Changing a minibinder against peptide deformylase

The starting design was a helical minibinder of 84 residues, lying against its target, a peptide deformylase from unclassified Verrucomicrobiota. All structures and outcomes described here are computed predictions, plausible but not verified by measurement.

Target sequence: MSRQKKDKKATTKPLEVVKYGHPALRSKGRKIEKIDESILTLAEEMIETMYEEDGCGLAAHQVGRSVQLAVIDVMPAFEDRPSRAWVGGREIEVGSLMPLVMINPEIHAVGDERTIETEGCLSMPGLHNEVERPARVRVVCQDIDGSTLDFEAEGLLSRAAQHEVDHLHGILFIDYLSPETLAEHQPLLRKFQAKSFPF

Starting design: MDVEAALYRMATEAGRMANSIDDPEERRRYYMKQHVHNLLLISLIADSLTEEKFRRLREILVYLGFPEEELDEVQEAWRKRMAQ

Modelled complex:
């Protein structure tokens, strides 16, 4: 008889999101050489985890898996933080990419325009700061069928893609902050580390 | 049949189903089903949809536990459109 909601059968949350201080967040993601059943299952679980956590993106590193896989859905925030996307030169409905799966993504700035917007991270809950990034990007990745997906993005989708690709290389958005600004966040960062390693 | 509209509707219905399902394993399979239908739609829009790509996406649906027949009418309509 199971009385605990925190049992290992916590089937309502397929994966645990690791918090700041966990070594996976600083590791280099390995390229996925074969898109097999384990990768498809991981993508499914990451999409569910992203939605359960109310995130707009999740990288495999954030669930303790150092592979180049990320998922994104910007539609829940679309009214407040809009996005635009293009495939094959045609502007498309952003929802037609969502939930987005990116395998082995490469990302490149398009043009010189930059934006400053607030970012947060599921691995650092409650920590937010403005980050400057390219306004428009081109993303080239594999999809779950192994074929190439090649799109351009602006707005939240552009920012989320850059944020998630950074994760796959061990880069956190706090790495863009000045030492002074980062120092203001240290009490909260230390709190995450304490929770991850109980006495 | 309007192939784009059909694929859009199938993706929307999969998302709606996912939102109404309590079982987490079943729910996440519907999120992935939504993704697959959207990928077919995007491939059609980008004029990059091939018989090979359609076949591979059907195989992923089977892996996810969905019958291939859902796409039979759409695939036939798409083939007729290409033949014109």
């Amino acid at each position: 008889m199971s009385r605990q909601k925190k049992d290992k059968k916590a089937t309502t949350k397929p994966l645990e999101v690791v918090k700041y201080g966990h070594p996976a967040l600083r590791s280099k993601g390995r390229k996925i050489e074969k898109i097999d059943e384990s990768i498809l299952t991981l993508a499914e679980e990451m999409i569910e985890t992203m939605y359960e956590e109310d995130g707009c993106g999740l990288a495999a590193h954030q669930v303790g898996r150092s592979v180049q896989l990320a998922v994104i859905d910007v539609m829940p925030a679309f009214e407040d933080r809009p996005s635009r996307a293009w495939v094959g030169g045609r502007e498309i409905e952003v929802g037609s990419l969502m939930p987005l799966v990116m395998i082995n993504p490469e990302i490149h700035a398009v043009g010189d325009e930059r934006t400053i917007e607030t970012e947060g991270c599921l691995s650092m809950p409650g920590l937010h700061n403005e980050v400057e990034r390219p306004a428009r990007v081109r993303v080239v990745c594999q999809d779950i069928d192994g074929s190439t997906l090649d799109f351009e993005a602006e707005g939240l989708l552009s920012r989320a893609a850059q944020h998630e690709v950074d994760h796959l290389h061990g880069i956190l958005f706090i790495d863009y902050l000045s030492p002074e600004t980062l120092a203001e966040h240290q009490p909260l960062l230390r709190k995450f580390q304490a929770k991850s390693f109980p006495f | 049949m309007d192939v784009e509209a059909a694929l859009y509707r199938m993706a929307t219905e999969a998302g709606r189903m996912a939102n109404s399902i309590d079982d987490p394993e079943e729910r996440r399979r519907y999120y992935m089903k939504q993704h697959v239908h959207n990928l077919l739609l995007i491939s059609l829009i980008a004029d990059s949809l091939t018989e090979e790509k359609f076949r591979r996406l059907r195989e992923i649906l089977v892996y996810l536990g969905f019958p291939e027949e859902e796409l039979d009418e759409v695939q036939e309509a798409w083939r007729k459109r290409m033949a014109q």

Helix 2 of the binder made most of the contacts. It ran from an acidic target helix bearing E44, E48 and E52, past the target backbone around P99, to a nonpolar patch at target V87 and I92. Helix 3 lay against the target loop containing I144 and D145, while helix 1 supplied a salt bridge to target R90.

Each round changed the best design so far, called the parent sequence. Residues belong to the binder unless marked as the target's.

1. Q34L+I60V changed a glutamine resting on target P99 and an isoleucine against target I144 and D145. The predicted verdict was a greatly impaired binder. The variant could not be placed reliably on the target, so no contacts explained the loss, and neither change could be blamed alone.

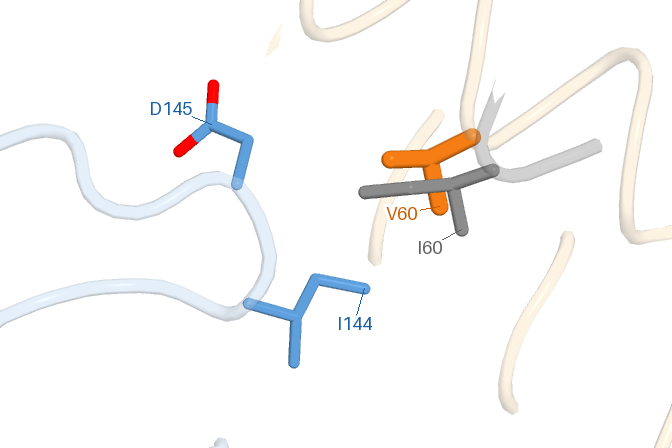
I60V beside target I144 and D145, with the old side chain gray, the new one orange and target residues blue. In every panel, a dashed line is a polar contact in that particular model; the description keeps to bonds found in a majority of the models.

2. E4K reversed the charge of the glutamate that paired with target R90. Introducing it lowered the predicted affinity. No dependable pose emerged, but a lysine facing an arginine would plausibly turn attraction into repulsion.

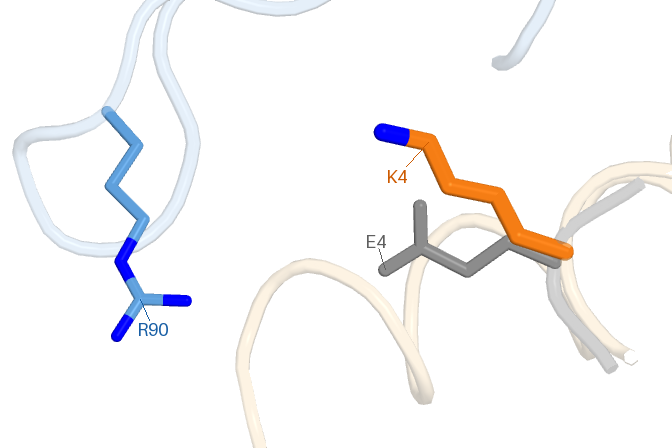
E4K beside target R90.

3. I45L+Y63N changed an isoleucine lying on target R90 and a tyrosine that touched target E37 and L40 and hydrogen-bonded to target T41. Modelled affinity worsened. The new contacts were uncertain, though asparagine may have been too short to cover the surface that the ring had reached.

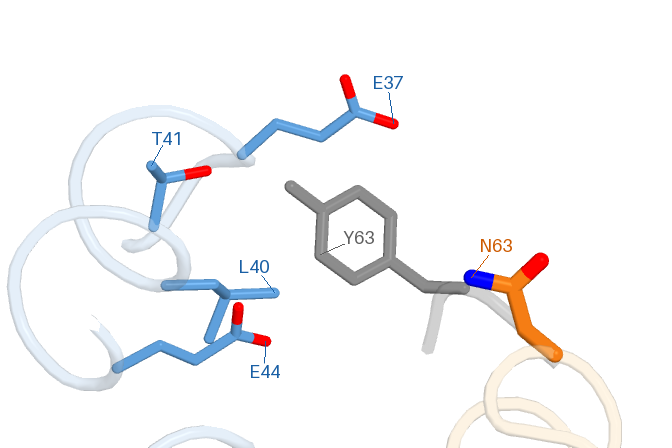
Y63N with target E37, L40, T41 and E44.

4. Y8K+R56H replaced a helix 1 tyrosine with no stable target contact and a helix 3 arginine hydrogen-bonded to the backbone of target D145. The takeaway was that predicted binding improved, and this became the parent sequence. K8 formed a salt bridge with target E93, whereas H56 only grazed target D145. H35 also lost its packing on target P99, and N38 its hydrogen bond to target G95. The new charge pair may have outweighed these losses, although neither change was tested alone.

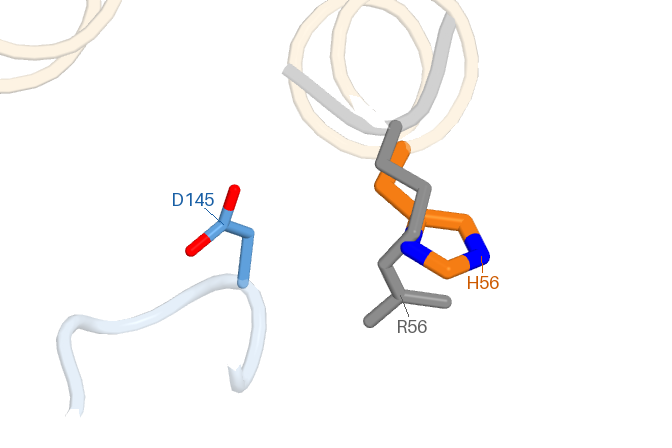
R56H beside target D145.

5. D22N+P24Q+K53E changed two peripheral residues, D22 brushing target K9 and P24 brushing target T12 and E48, along with a lysine that lay on target D145 and hydrogen-bonded to target S147. Computed affinity stood far below that of the parent sequence. No reliable pose was found, but placing a glutamate near target D145 could have caused repulsion.

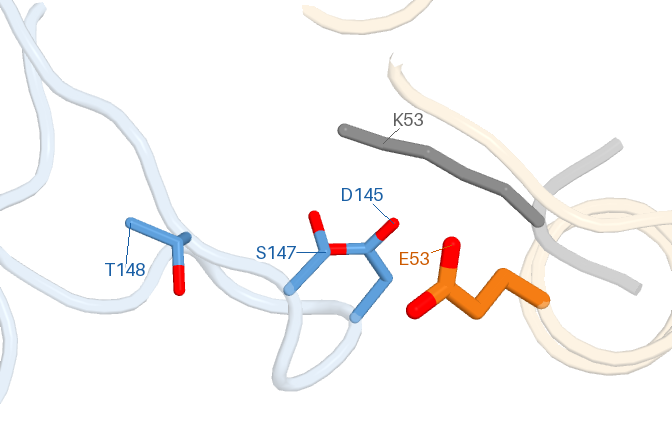
K53E with target D145, S147 and T148, the variant laid onto the parent's pose.

6. E4N+R27H+H56N changed the salt-bridge partner of target R90 and two residues then in light contact, R27 with target E48 and H56 with target D145. What they produced was much weaker predicted binding. The model gave no trustworthy placement. Removing charges that complemented the target was one possible cause.

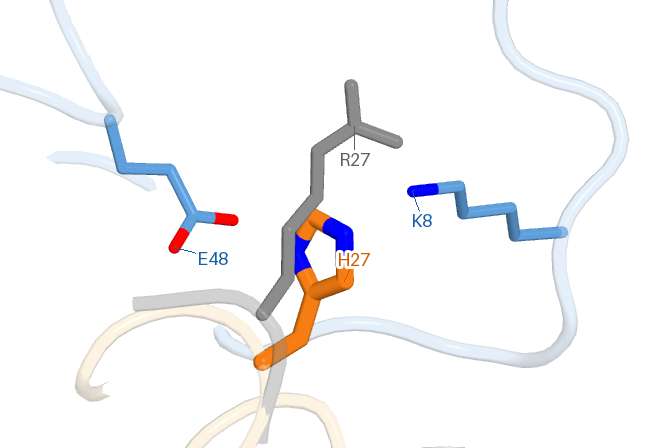
R27H with target K8 and E48.

7. L39H+K53E+I60M changed three residues around one target loop: L39 on target D143, K53 on target D145 and S147, and I60 on target I144 and D145. The computed verdict was an impaired binder. Its pose was unresolved, and although K53E had now appeared in two setbacks, it had company both times.

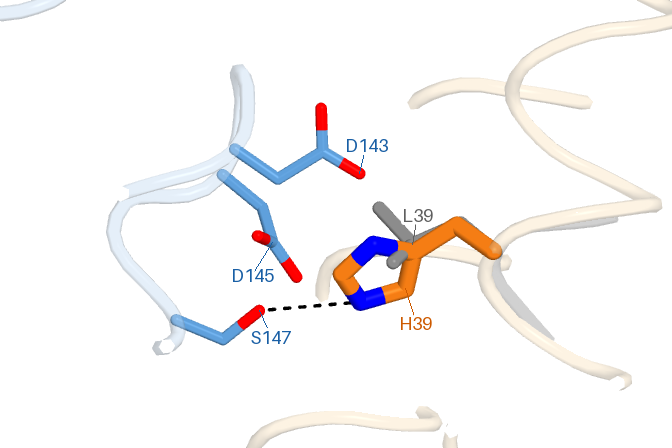
L39H with target D143, D145 and S147.

8. E4Q swapped the glutamate paired with target R90 for a neutral amide of similar size. Introducing it sharply lowered the predicted affinity and left no credible pose. Together with round 2, this suggested that the negative charge mattered in these parents, though charge alone did not explain why neutralizing it cost more than reversing it had.

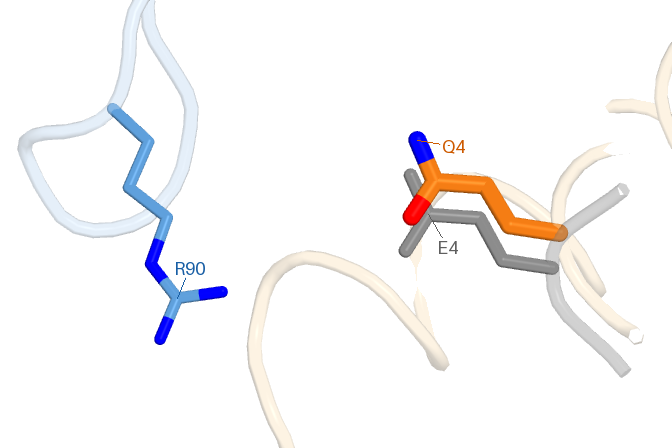
E4Q beside target R90.

9. D23W+L57A enlarged a loop aspartate touching target K5 and trimmed a helix 3 leucine resting on target D145. Modelled affinity worsened greatly. The new arrangement was uncertain; losing an acid near a lysine, or losing cover over the target loop, could each have contributed.

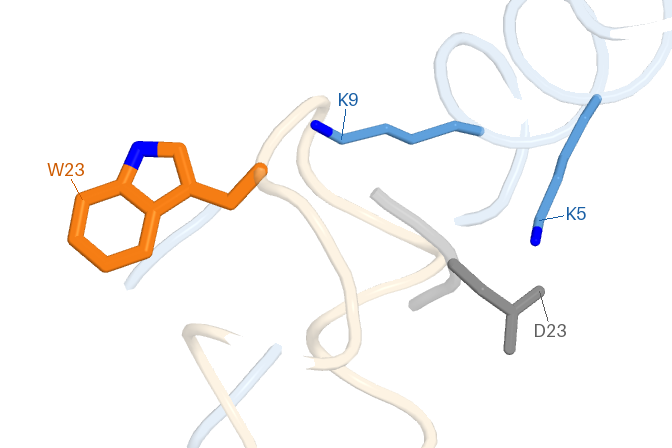
D23W with target K5 and K9, the variant laid onto the parent's pose.

10. R28K+L57F+Y63K changed an arginine against target E44 and E48, the leucine on target D145, and the tyrosine on target E37. The takeaway was that predicted binding deteriorated badly. No settled pose was available to explain it, but offering lysines to this acidic surface was evidently not enough.

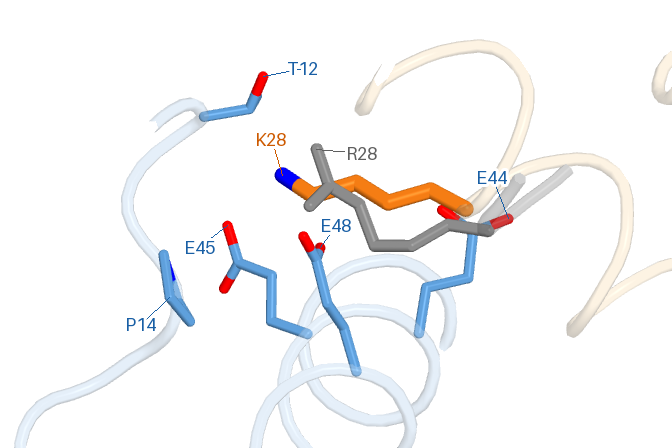
R28K with target T12, P14, E44, E45 and E48.

11. I45D put an acid in place of the isoleucine lying against target R90 and I92. Computed affinity stood far below that of the parent sequence, and the variant had no reliable placement. Despite the nearby arginine, the site probably needed a nonpolar side chain, since a carboxylate is costly to strip of water against a hydrophobic surface.

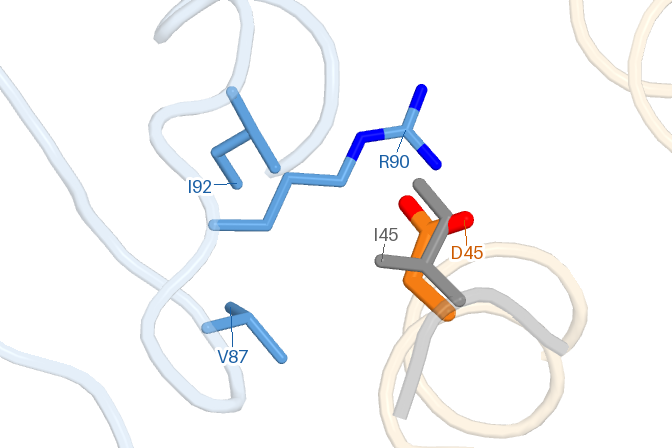
I45D with target V87, R90 and I92, the variant laid onto the parent's pose.

12. L39A shortened the helix 2 leucine that pressed on target D143. What it produced was much tighter predicted binding, and it entered the parent sequence. A39 scarcely reached target D143, but N38 regained its hydrogen bond to the backbone of target G95, K53 formed a salt bridge with target D145, and H56 bonded to that aspartate's backbone. The leucine had probably crowded a polar spot, and removing its bulk let other residues settle.

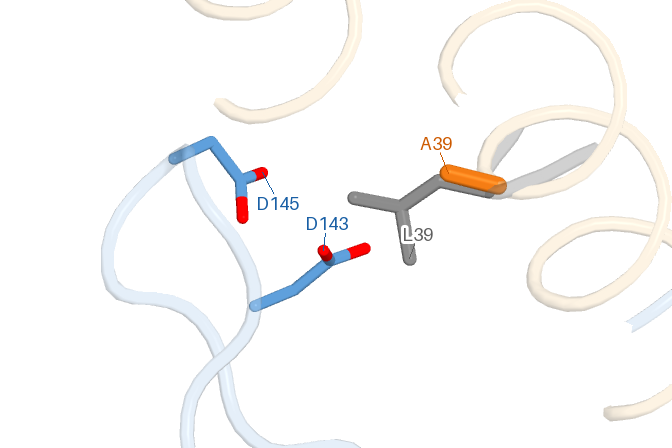
L39A with target D143 and D145.

13. E25Q+R27K+R28Q changed the start of helix 2, where E25 brushed target T12, R27 formed salt bridges with target E48 and E52, and R28 lay on target E44 and E48. The predicted verdict was a severely impaired binder. Q25 had no stable contact and K27 only grazed target E48, although Q28 touched target E44, E45 and E48. N38 gained a backbone bond to target S96, but the K53 and H56 bonds to target D145 disappeared. Losing the R27 salt bridges was a likely contributor, as arginine's broad tip spans two acids more easily than lysine's.

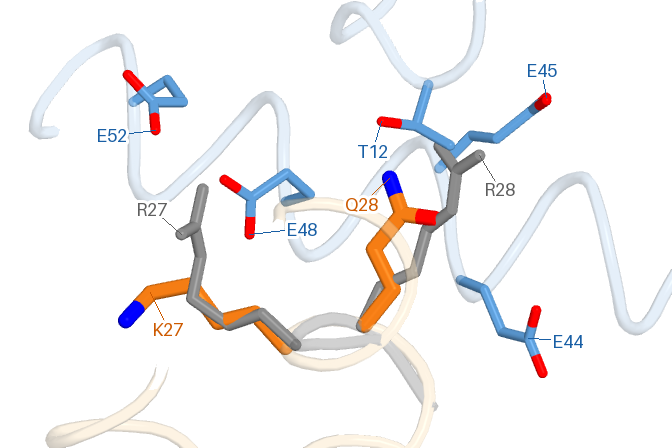
R28Q and R27K with target T12, E44, E45, E48 and E52.

14. R28V+I60L changed the arginine on target E44 and E48 and the isoleucine on target I144 and D145. Introducing the pair lowered the predicted affinity. V28 kept both neighbors, L60 kept only target I144, and M32 lost contact with target A43 and I144. Either the missing positive charge or looser packing could have been responsible.

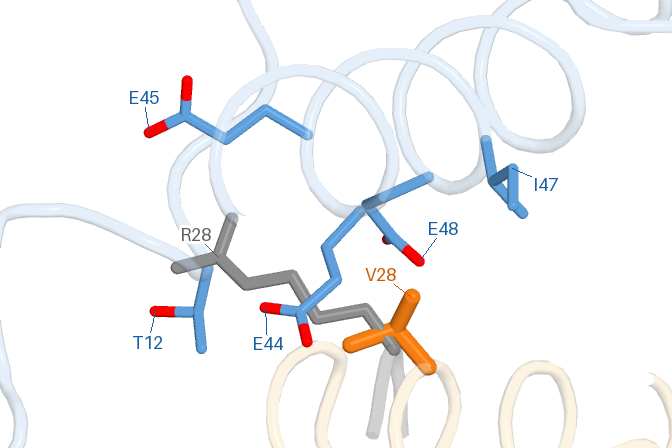
R28V with target T12, E44, E45, I47 and E48.

15. M17K+R29K+I42V changed two residues without lasting target contacts and an isoleucine seated on target V87, S96 and L97. Modelled affinity improved, and all three joined the parent sequence. V42 kept the same partners, K29 just reached target E44, K17 stayed out of contact, and H35 again rested on target P99. The smaller valine may have eased the fit of helix 2, but its share could not be isolated.

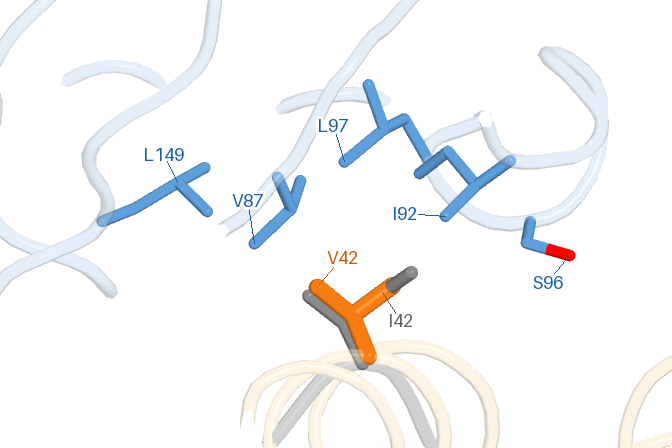
I42V with target V87, I92, S96, L97 and L149.

16. N38Q lengthened the asparagine that touched target S96 and hydrogen-bonded to the backbone of target G95 and M98. The takeaway was that predicted binding deteriorated sharply. Q38 kept all these contacts, while H35 lost its packing on target P99. The contacts hardly explained so large a drop; perhaps the longer side chain held its bonds only under strain.

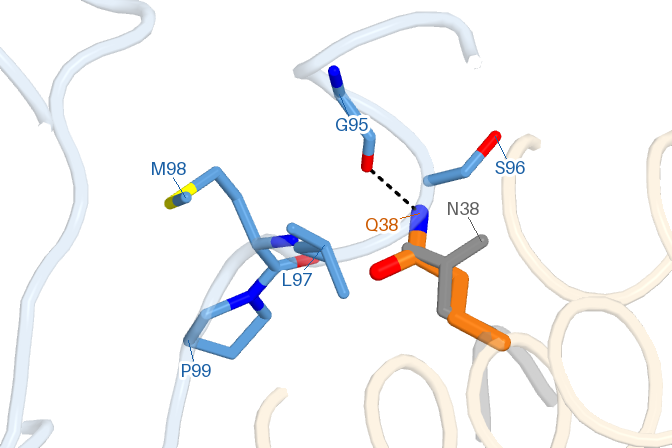
N38Q with target G95, S96, L97, M98 and P99.

17. Y31M replaced the helix 2 ring lying against target I47 and Y51. Computed affinity stood far below that of the parent sequence. M31 reached only target I47, and M32, H35 and I60 lost packing on target A43, P99 and L40, respectively. Gains elsewhere, including the return of a lapsed salt bridge from E4 to target R90, did not compensate. The ring's contact with target Y51 probably helped to seat the helix.

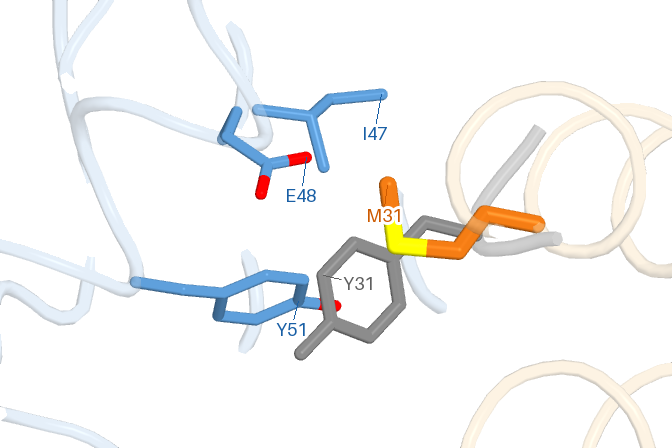
Y31M with target I47, E48 and Y51.

18. M32F+I60L changed a methionine nestled among target A43, E44 and I144 and the isoleucine on target L40, I144 and D145. What they produced was far weaker predicted binding. F32 touched target L40, E44, I47 and I144, L60 retained only target I144, and H35 lost its packing on target P99. The rigid ring may have fitted poorly, although leucine had also narrowed the contacts of position 60 in round 14.

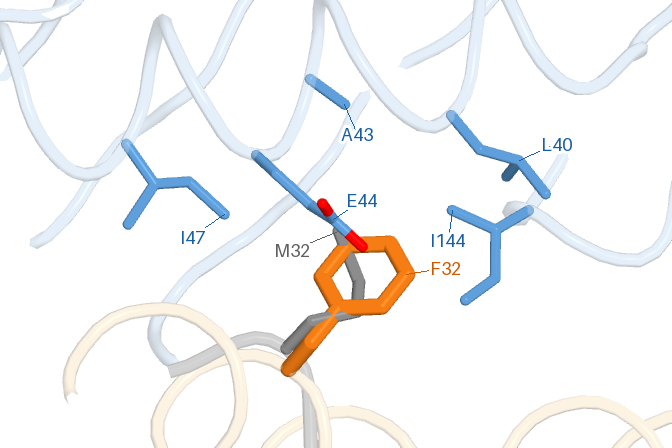
M32F with target L40, A43, E44, I47 and I144.

The best design came from round 15 and carried Y8K+M17K+R29K+L39A+I42V+R56H. It was predicted to bind far better than the start, with a confidently modelled interface.

Final design: MDVEAALKRMATEAGRKANSIDDPEERRKYYMKQHVHNALLVSLIADSLTEEKFRHLREILVYLGFPEEELDEVQEAWRKRMAQ

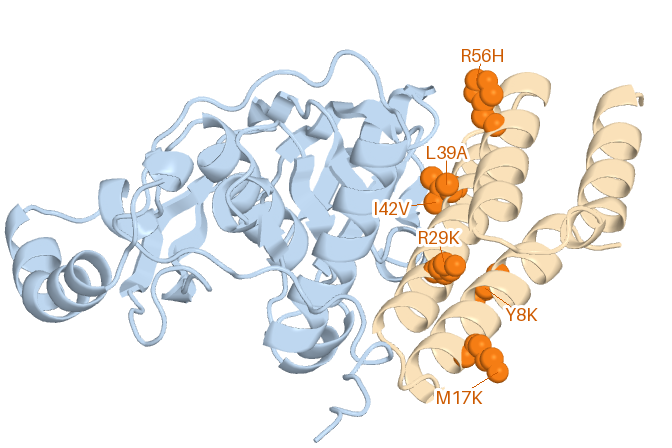
The final complex, with the target pale blue, the binder pale orange and side chains that differ from the start as orange spheres.

The predictions favored an interface carried by helix 2. Facing the acidic target helix, they preferred arginines at 27 and 28, an aromatic ring at 31 and a flexible methionine at 32. In the middle, H35, which was never changed, bonded to target D143 and the backbone of target P99, while position 38 called for the short amide of asparagine and 39 for a small alanine. Nonpolar V42 and I45 covered the patch around target V87 and I92. In support, K8 paired with target E93, and K53, H56, L57 and I60 gathered around target D145.

The clearest evidence came from single changes, which argued against bulk at 39, a longer amide at 38, loss of the ring at 31 and an acid at 45. They also favored keeping E4, although its salt bridge was absent from the final model. Glutamate at 53, leucine at 60 and replacements at 27, 28 or 32 were disfavored only in combinations, so the predictions argued against them less firmly.